Side-chain edits at the interface of a nanobody with a TY-Chap domain

The binder covers a face of β-strands on the TY-Chap N-terminal domain-containing protein from Acidobacteriota bacterium. Aromatic, aliphatic and polar side chains share this surface, and both the strands and the bordering loops carry acidic residues. The binder is a 112-residue nanobody (VHH). All structures and outcomes here are computed predictions, untested by experiment.

Target sequence: MKLSDAGGEIYAGLLDLMSEGGPGNFMVVSAGDIYVQFAGNPGNTHIHCESISNEYLPRKSKMSKKDIETLKSFGFVLGGDQIENFSRSYDIPTEDQARELADLTVRILKEVYGVAAAADVQIELSLE

Starting binder sequence: EVQLVESGGGLVQAGGSLRLSCVASGIISKGSPMAWYRQPPGNERDWVATIMVNYGQYADSVKGRFTVSRDNAKNTLYLQMNSLEPEDTATYYCWDILAKIWGQGTLVTVSS

Here is the predicted structure of the unmutated complex.
């Protein structure tokens, strides 16, 4: 589906991470080599989120220093001196907060990683 | 093309330990989520563990006994299995979520 149309599906997936499946729940939103990914479990409104770091990106997709500052302004952190992803935990007990995270995910892909609004994205949901 | 190759399976006594490896051609180095599943003889494939880059998840039946890890320099996913029980007997598979690729599996047999 196109990135510009993905917000609703991402939102639905976030709700499923918190209400369905089991302790192995995850969702990956990807465009080619770029991703934002989530882990959750039923009955818990806390969501772990990871956004791909430059260590894992091909040269053509690497974030600029400005892009990284934008990602950090959303509250993401990179672990110490180890090769890690950018991560943040969210608490999304309301539908509005879950929708805001879904919309932010689209913004991150577009504004941080430069994914075009018409580009195809894949949403992989696993409920375990 | 992405390939996953599991190894490290074998016969082990109950209470013993094994370390499974899953070597991937290039994809593990991208930090995509990877998982371990197992299929006991005559049964369906069951989820065991998932690892992202910064986060791991475990089935209740293995929590505290199994640890998933990755070594990005070696493009390798590991499953450390301790305190093995006969009920852990299964073929163990690794799974790459983004590539949608299963490995070939490695057989683990735990004898009492």
């Amino acid at each position: 589906m196109k990135l510009s149309d993905a917000g609703g599906e991402i939102y639905a997936g976030l709700l499923d991470l918190m209400s369905e499946g089991g302790p192995g729940n995850f969702m990956v939103v990807s465009a080619g080599d770029i991703y934002v990914q989530f882990a959750g479990n039923p009955g818990n409104t806390h969501i772990h989120c990871e956004s791909i770091s430059n260590e894992y990106l091909p040269r053509k997709s690497k974030m600029s220093k400005k892009d990284i500052e934008t990602l950090k302004s959303f509250g993401f952190v990179l672990g110490g001196d180890q090769i890690e992803n950018f991560s943040r935990s969210y608490d999304i007990p309301t539908e509005d907060q879950a929708r805001e995270l879904a919309d932010l995910t689209v913004r991150i892909l577009k504004e941080v990683y430069g994914v075009a609004a018409a580009a195809d994205v894949q949403i992989e949901l696993s409920l375990e | 093309e992405v390939q996953l190759v599991e190894s490290g399976g074998g016969l082990v006594q109950a209470g013993g330990s094994l370390r499974l490896s899953c070597v991937a051609s290039g994809i593990i180095s991208k930090g995509s989520p990877m998982a371990w599943y197992r299929q006991p003889p005559g049964n369906e494939r069951d989820w065991v563990a998932t690892i992202m880059v910064n986060y791991g998840q475990y089935a209740d039946s293995v929590k505290g006994r199994f640890t998933v890890s990755r070594d990005n320099a070696k493009n390798t996913l590991y499953l450390q299995m301790n305190s093995l029980e006969p009920e852990d007997t299964a073929t163990y598979y690794c799974w790459d979520i983004l590539a949608k690729i299963w490995g070939q599996g490695t057989l683990v047999t735990v004898s009492s």

Numbering is sequential along each chain and follows no antibody scheme. At the start, the binder's CDR1 loop meets target Asp33 and Tyr35, CDR2 lies across target Phe26, Ala39 and Glu50, and CDR3 reaches target Val28 and Glu124. Edits always refer to the binder, and the starting design is the first running best.

In this binder, K30M+G31D+N54L is predicted to reduce binding sharply. Originally, binder Lys30 forms a salt bridge with target Asp33, Gly31 makes a backbone hydrogen bond to target Tyr35, and Asn54 hydrogen-bonds to target Glu50, Asn85 and Ser87. The variant cannot be placed reliably, so lost polar contacts and added negative charge are only possible causes.

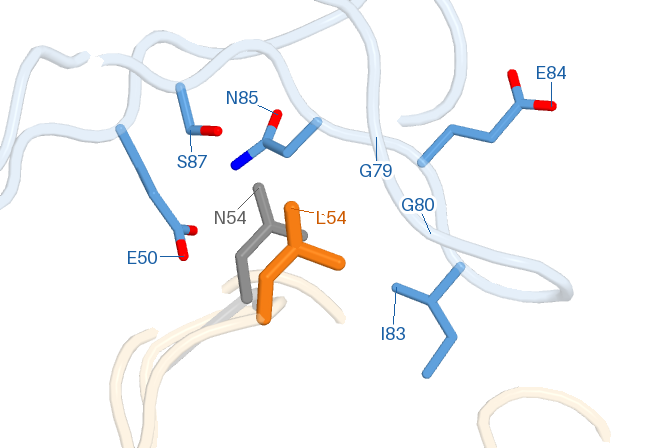
N54L near target Glu50, Asn85 and Ser87, with the old side chain gray, the new one orange and target residues blue. In every panel, a dashed line is a polar contact in that particular model; a bond that most other predictions lack is treated as absent in the text.

For M52S+L98S+K100N, modelled target binding is diminished. Binder Met52 spans target Phe26, Gln37, Phe38, Ala39 and Glu50, whereas serine packs only against Phe26 and hydrogen-bonds to Glu50. In CDR3, Ser98 hardly reaches target Val28 and Asn100 loses the salt bridge to target Glu124. The new hydrogen bond apparently cannot offset these losses.

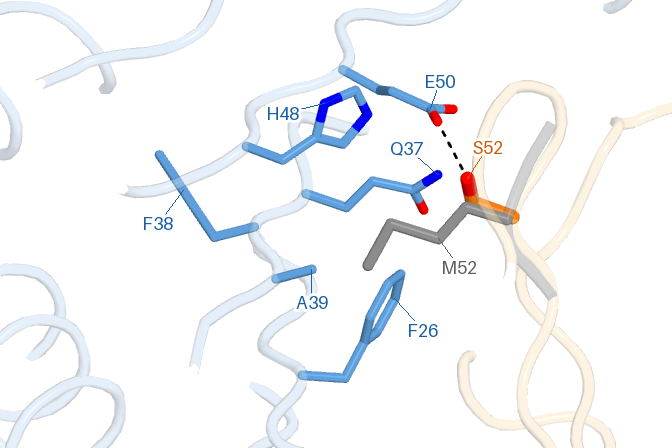
M52S beside target Phe26, Gln37, Ala39 and Glu50.

Variant S32G has a predicted affinity similar to that of the running best and is not kept. Serine and glycine at this CDR1 position both merely graze target Tyr35 and Gln37, which suggests that the serine side chain contributes little.

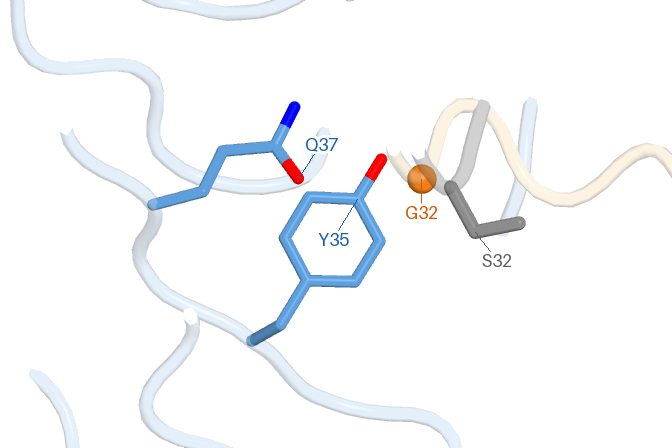
S32G beside target Tyr35 and Gln37.

With S29D+V53L+I97L, binding is expected to decrease relative to the running best. Binder Leu53 still rests against target Tyr56 and Asn85, but lacks valine's contact with target Glu84 and its backbone hydrogen bond to target Glu50. Binder Leu97 loosens from target Phe26, and Asp29 brings negative charge toward an acidic surface without finding a partner.

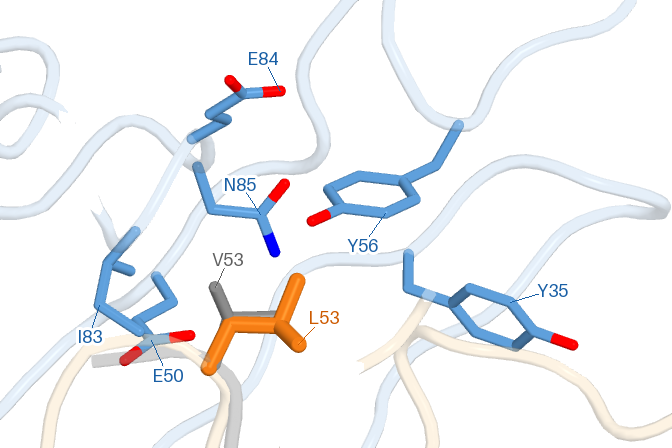
V53L among target Glu50, Tyr56, Glu84 and Asn85.

In this binder, G31Y greatly reduces predicted binding. Binder Gly31 lies close enough to target Tyr35 for a backbone hydrogen bond, and with tyrosine no dependable bound arrangement emerges. Because the edit stands alone, it suggests that CDR1 needs either the small size or the backbone freedom of glycine here.

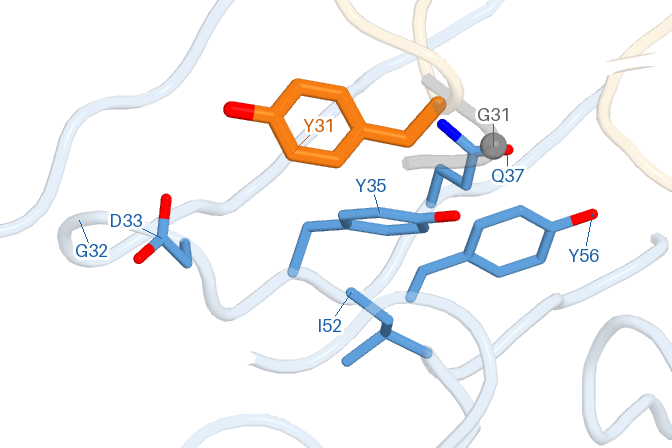
G31Y near target Tyr35, Gln37 and Tyr56.

For V53T+Y55F, computed binding is roughly preserved, and the running best stays unchanged. Binder Thr53, similar in shape to valine, keeps its packing and hydrogen-bonds to target Glu50. Binder Phe55 retains tyrosine's contacts with target Ala39 and His48, so the tyrosine hydroxyl seems dispensable. CDR2 loses backbone hydrogen bonds to Glu50, perhaps offset by the threonine bond and a new one from binder Asn54 to target Glu84.

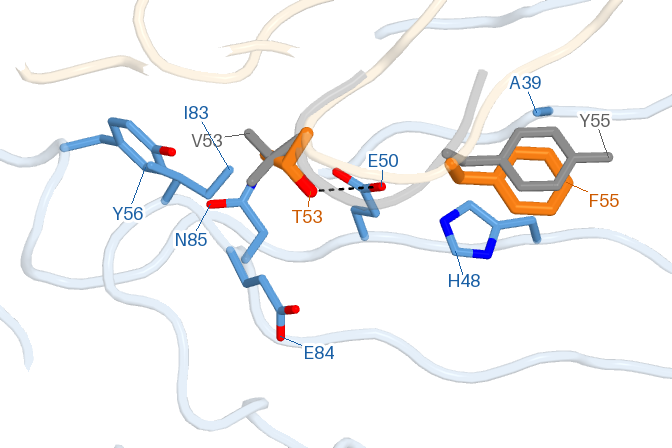
V53T+Y55F with target Ala39, His48, Glu50 and Tyr56.

Variant G31S+Y55N has lower predicted affinity than the running best. Binder Ser31 adds a hydrogen bond to target Tyr35 and packs against it and target Tyr56, while Asn55 keeps target His48 but leaves Ala39. Losing the aromatic ring may outweigh the added contacts, or serine may carry its own cost.

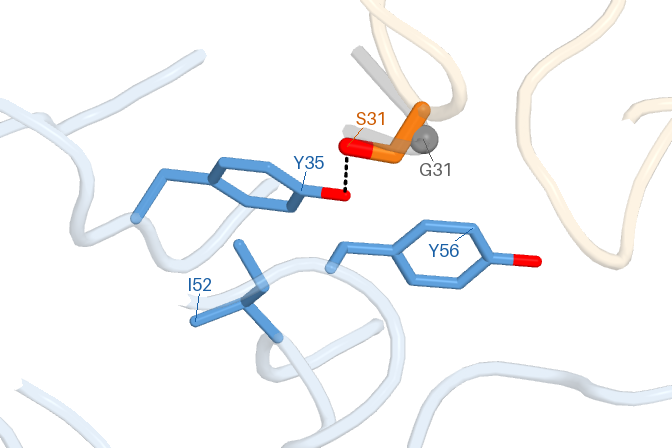
G31S beside target Tyr35, Ile52 and Tyr56.

With G31L+Y55F+L98I, binding is expected to fall below that of the running best. Binder Phe55 and Ile98 retain the contacts of their predecessors, but Leu31 loses the backbone hydrogen bond to target Tyr35 and finds no lasting replacement. The glycine edit is therefore the likeliest cause.

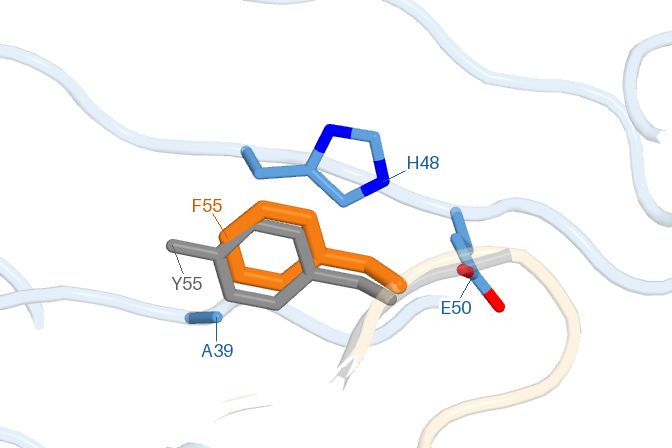
Y55F beside target Ala39, His48 and Glu50.

In this binder, S32T is predicted to boost binding. Where serine only brushes target Tyr35, threonine packs against it, plausibly because the added methyl group reaches the aromatic ring. Elsewhere, binder Asn54 gains packing with target Asn85 and Leu98 with target Glu124, although binder Gln57 loses its hydrogen bonds to the target backbone. S32T is carried forward, and in this new running best the backbone of binder Gly31 bonds to target Gln37.

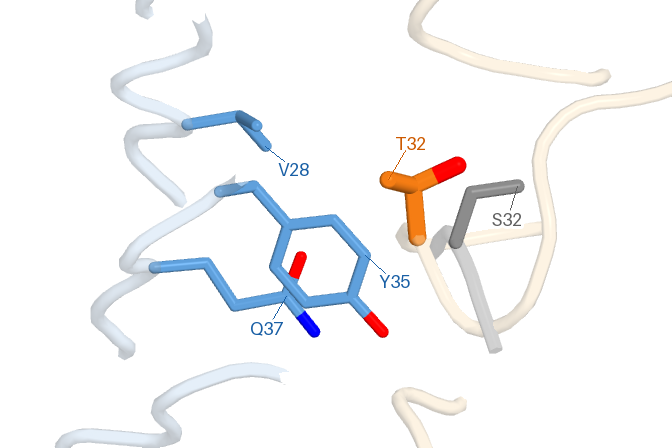
S32T beside target Val28, Tyr35 and Gln37.

For G31I+T32S+N54D, modelled binding is greatly diminished. Binder Ile31 touches target Tyr56 but loses the bond to target Gln37, and Ser32 gives up the Tyr35 packing. Binder Asp54 loses the hydrogen bond to target Ser87 and puts a carboxylate close to target Glu50, where repulsion is likely.

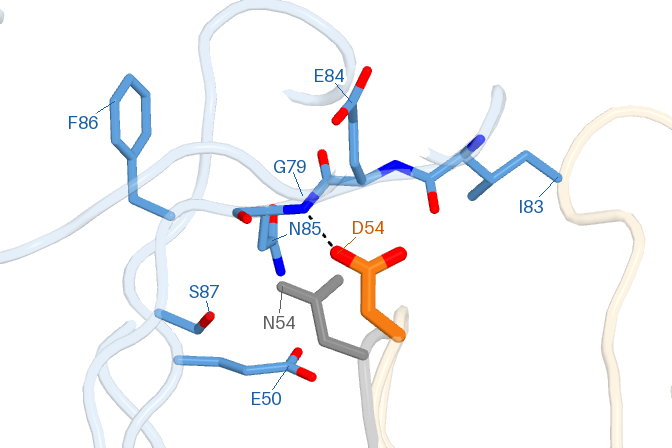
N54D among target Glu50, Glu84, Asn85 and Ser87.

Variant G31L+Y55F+K100Q has far lower predicted affinity than the running best. Binder Leu31 exchanges the backbone bond to target Gln37 for contact with target Tyr56, and neutral Gln100 cannot keep the salt bridge to target Glu124. Binder Phe55 stays against target Ala39 and His48, but CDR2 sheds hydrogen bonds to target Glu50 and Asn85.

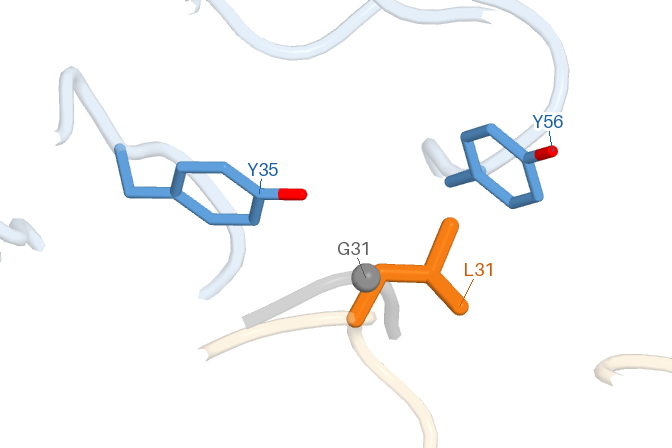
G31L beside target Tyr35 and Tyr56.

With Y55T, binding is expected to decrease relative to the running best. Binder Tyr55 lies against target Ala39 and His48 and makes a backbone hydrogen bond to target Glu50, whereas threonine holds no persistent contact. This single edit suggests that a short, branched side chain cannot cover the patch that an aromatic ring reaches.

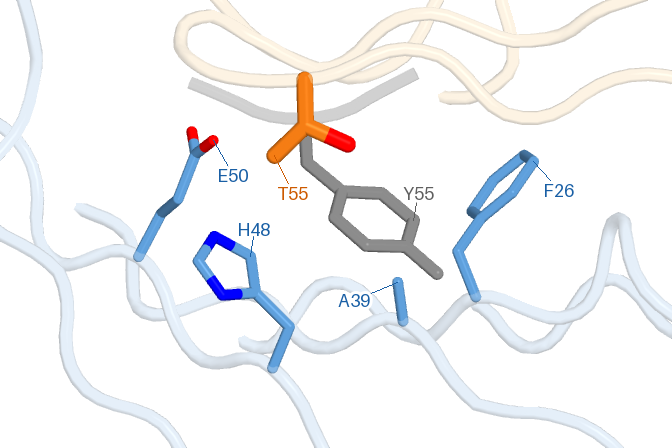
Y55T near target Ala39, His48 and Glu50.

In this binder, G31E+Y55I+L98F is predicted to reduce binding severely. The edits replace the closely held glycine with an acid, remove the ring facing target Ala39 and His48, and enlarge the side chain against target Val28 and Glu124. The resulting complex is too uncertain for its contacts to explain the loss.

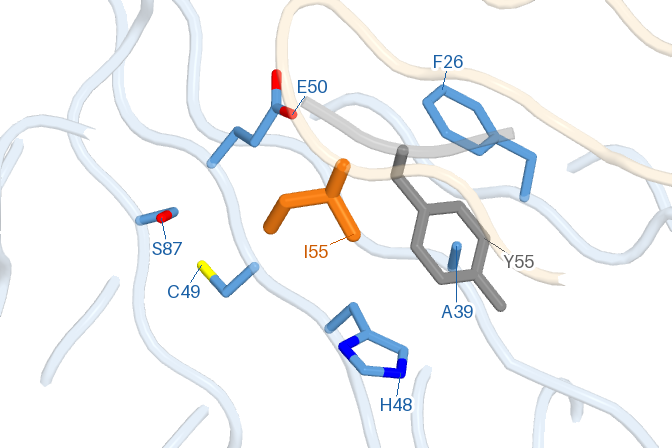
Y55I near target Phe26, Ala39, His48 and Glu50.

For M52F+I97F, computed target binding is enhanced. Binder Phe52 keeps target Phe26, Gln37 and Ala39 while giving up methionine's contacts with Phe38 and Glu50. Binder Ile97 has no stable partner at this stage, but Phe97 reaches target Phe26, and binder Gln57 regains its bonds to the backbone of target Pro23 and Asn25. Aromatic packing around Phe26 plausibly explains the gain, though neither edit is tested alone. Both enter the running best.

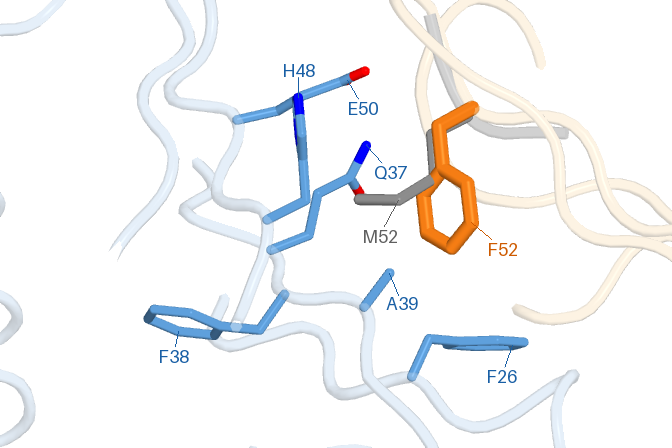
M52F beside target Phe26, Gln37 and Ala39.

Variant G31Y+T32S+P33K has far lower predicted affinity than the running best. Beforehand, this CDR1 stretch bonds to target Gln37 and packs against target Tyr35, Phe26 and Val28. Afterwards, no trustworthy placement is found. G31Y alone has that effect in the starting design, so little can be concluded about lysine at position 33.

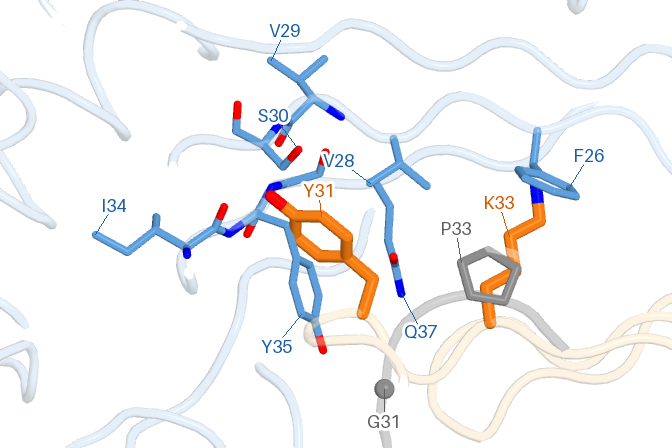
G31Y+P33K, with the variant laid onto the earlier design's pose, near target Phe26, Val28, Tyr35 and Gln37.

With G31P+T32S+F97L, binding is expected to drop steeply relative to the running best. Binder Pro31 has a backbone bond to target Tyr35 and touches Tyr56, but lacks glycine's bond to target Gln37. Binder Ser32 disengages and Pro33 leaves target Phe26, although Leu97 still contacts that ring. A rigid proline at position 31 may distort CDR1.

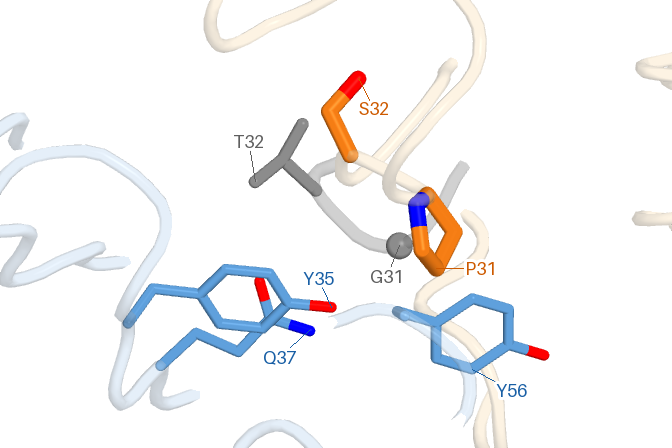
G31P+T32S beside target Tyr35, Gln37 and Tyr56.

In this binder, S29Y+K30R+L98R boosts predicted binding. In the running best, the old residues at all three positions make at most glancing contact. Now binder Tyr29 packs against target Tyr56, and Arg30 and Arg98 both form salt bridges with target Asp33. Arg30 also makes a backbone hydrogen bond to target Tyr35, bonds to the backbone of target Tyr56 and rests on target Pro58. Long cationic side chains appear to suit this acidic edge, though individual contributions are unresolved. All three edits are carried forward.

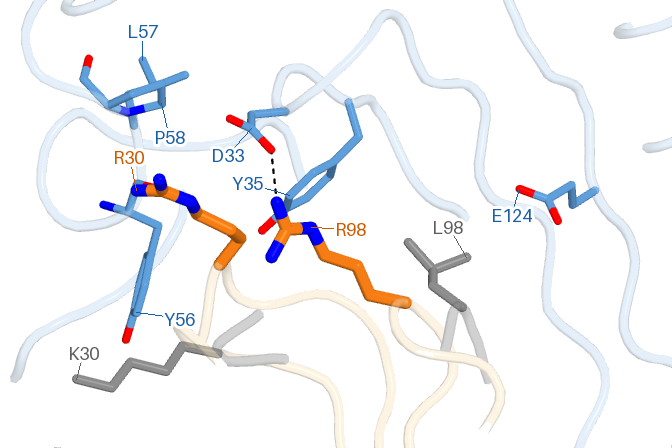
K30R+L98R with target Asp33, Tyr35, Tyr56, Pro58 and Glu124.

For V53F+N54I, modelled binding is strongly diminished. Binder Phe53 spreads onto target Ile83 and Glu50 but loses valine's backbone hydrogen bond to Glu50. Binder Ile54 only skims Ile83, abandoning asparagine's bonds to target Glu50, Asn85 and Ser87. Added hydrophobic bulk seems a poor substitute for this polar network.

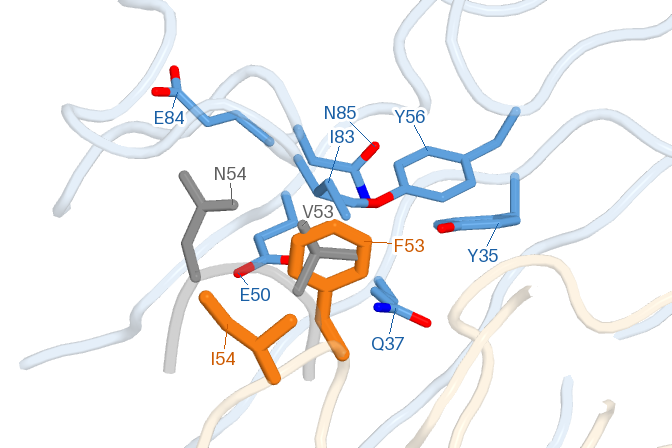
V53F+N54I among target Glu50, Tyr56, Ile83, Glu84 and Asn85.

The best design overall carries S29Y+K30R+T32 packing from the S32T edit, together with M52F+I97F+L98R. Its interface is modelled with confidence, and it is predicted to bind far better than the starting design.

Final binder sequence: EVQLVESGGGLVQAGGSLRLSCVASGIIYRGTPMAWYRQPPGNERDWVATIFVNYGQYADSVKGRFTVSRDNAKNTLYLQMNSLEPEDTATYYCWDFRAKIWGQGTLVTVSS

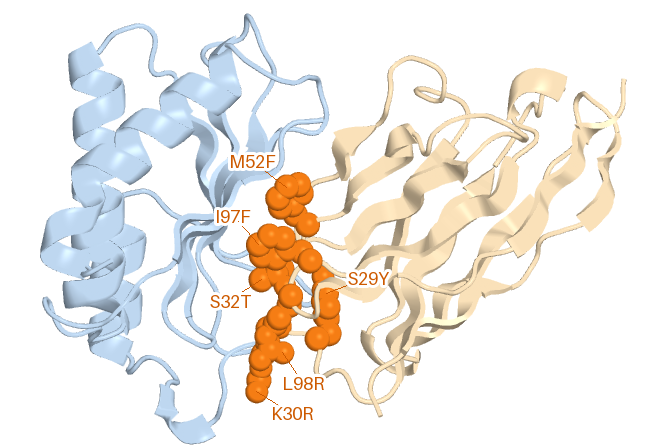
The whole final complex, with the target pale blue, the binder pale orange and side chains that differ from the start as orange spheres.

The predictions favor a binder that covers the strands with rings and meets the acidic edge with positive charge. Binder Phe52 and Phe97, supported by Pro33 and Thr50, gather around target Phe26, and an aromatic residue at binder position 55 covers target Ala39 and His48. Binder Thr32 packs against target Tyr35, and Tyr29 against target Tyr56. Binder Arg30 and Arg98 pair with target Asp33, and Lys100 with target Glu124. The unedited framework residues Tyr37 and Trp47 hold target Glu128.

The predictions also favor keeping glycine at binder position 31, a compact valine or threonine at 53, and neutral, hydrogen-bonding asparagine at 54. Every variant that replaces Gly31 or Asn54 fares worse, although most carry other edits too. The changes to avoid are a side chain at 31, extra bulk at 53, an acidic or hydrophobic residue at 54, loss of the ring at 55, and loss of the positive charge at 100.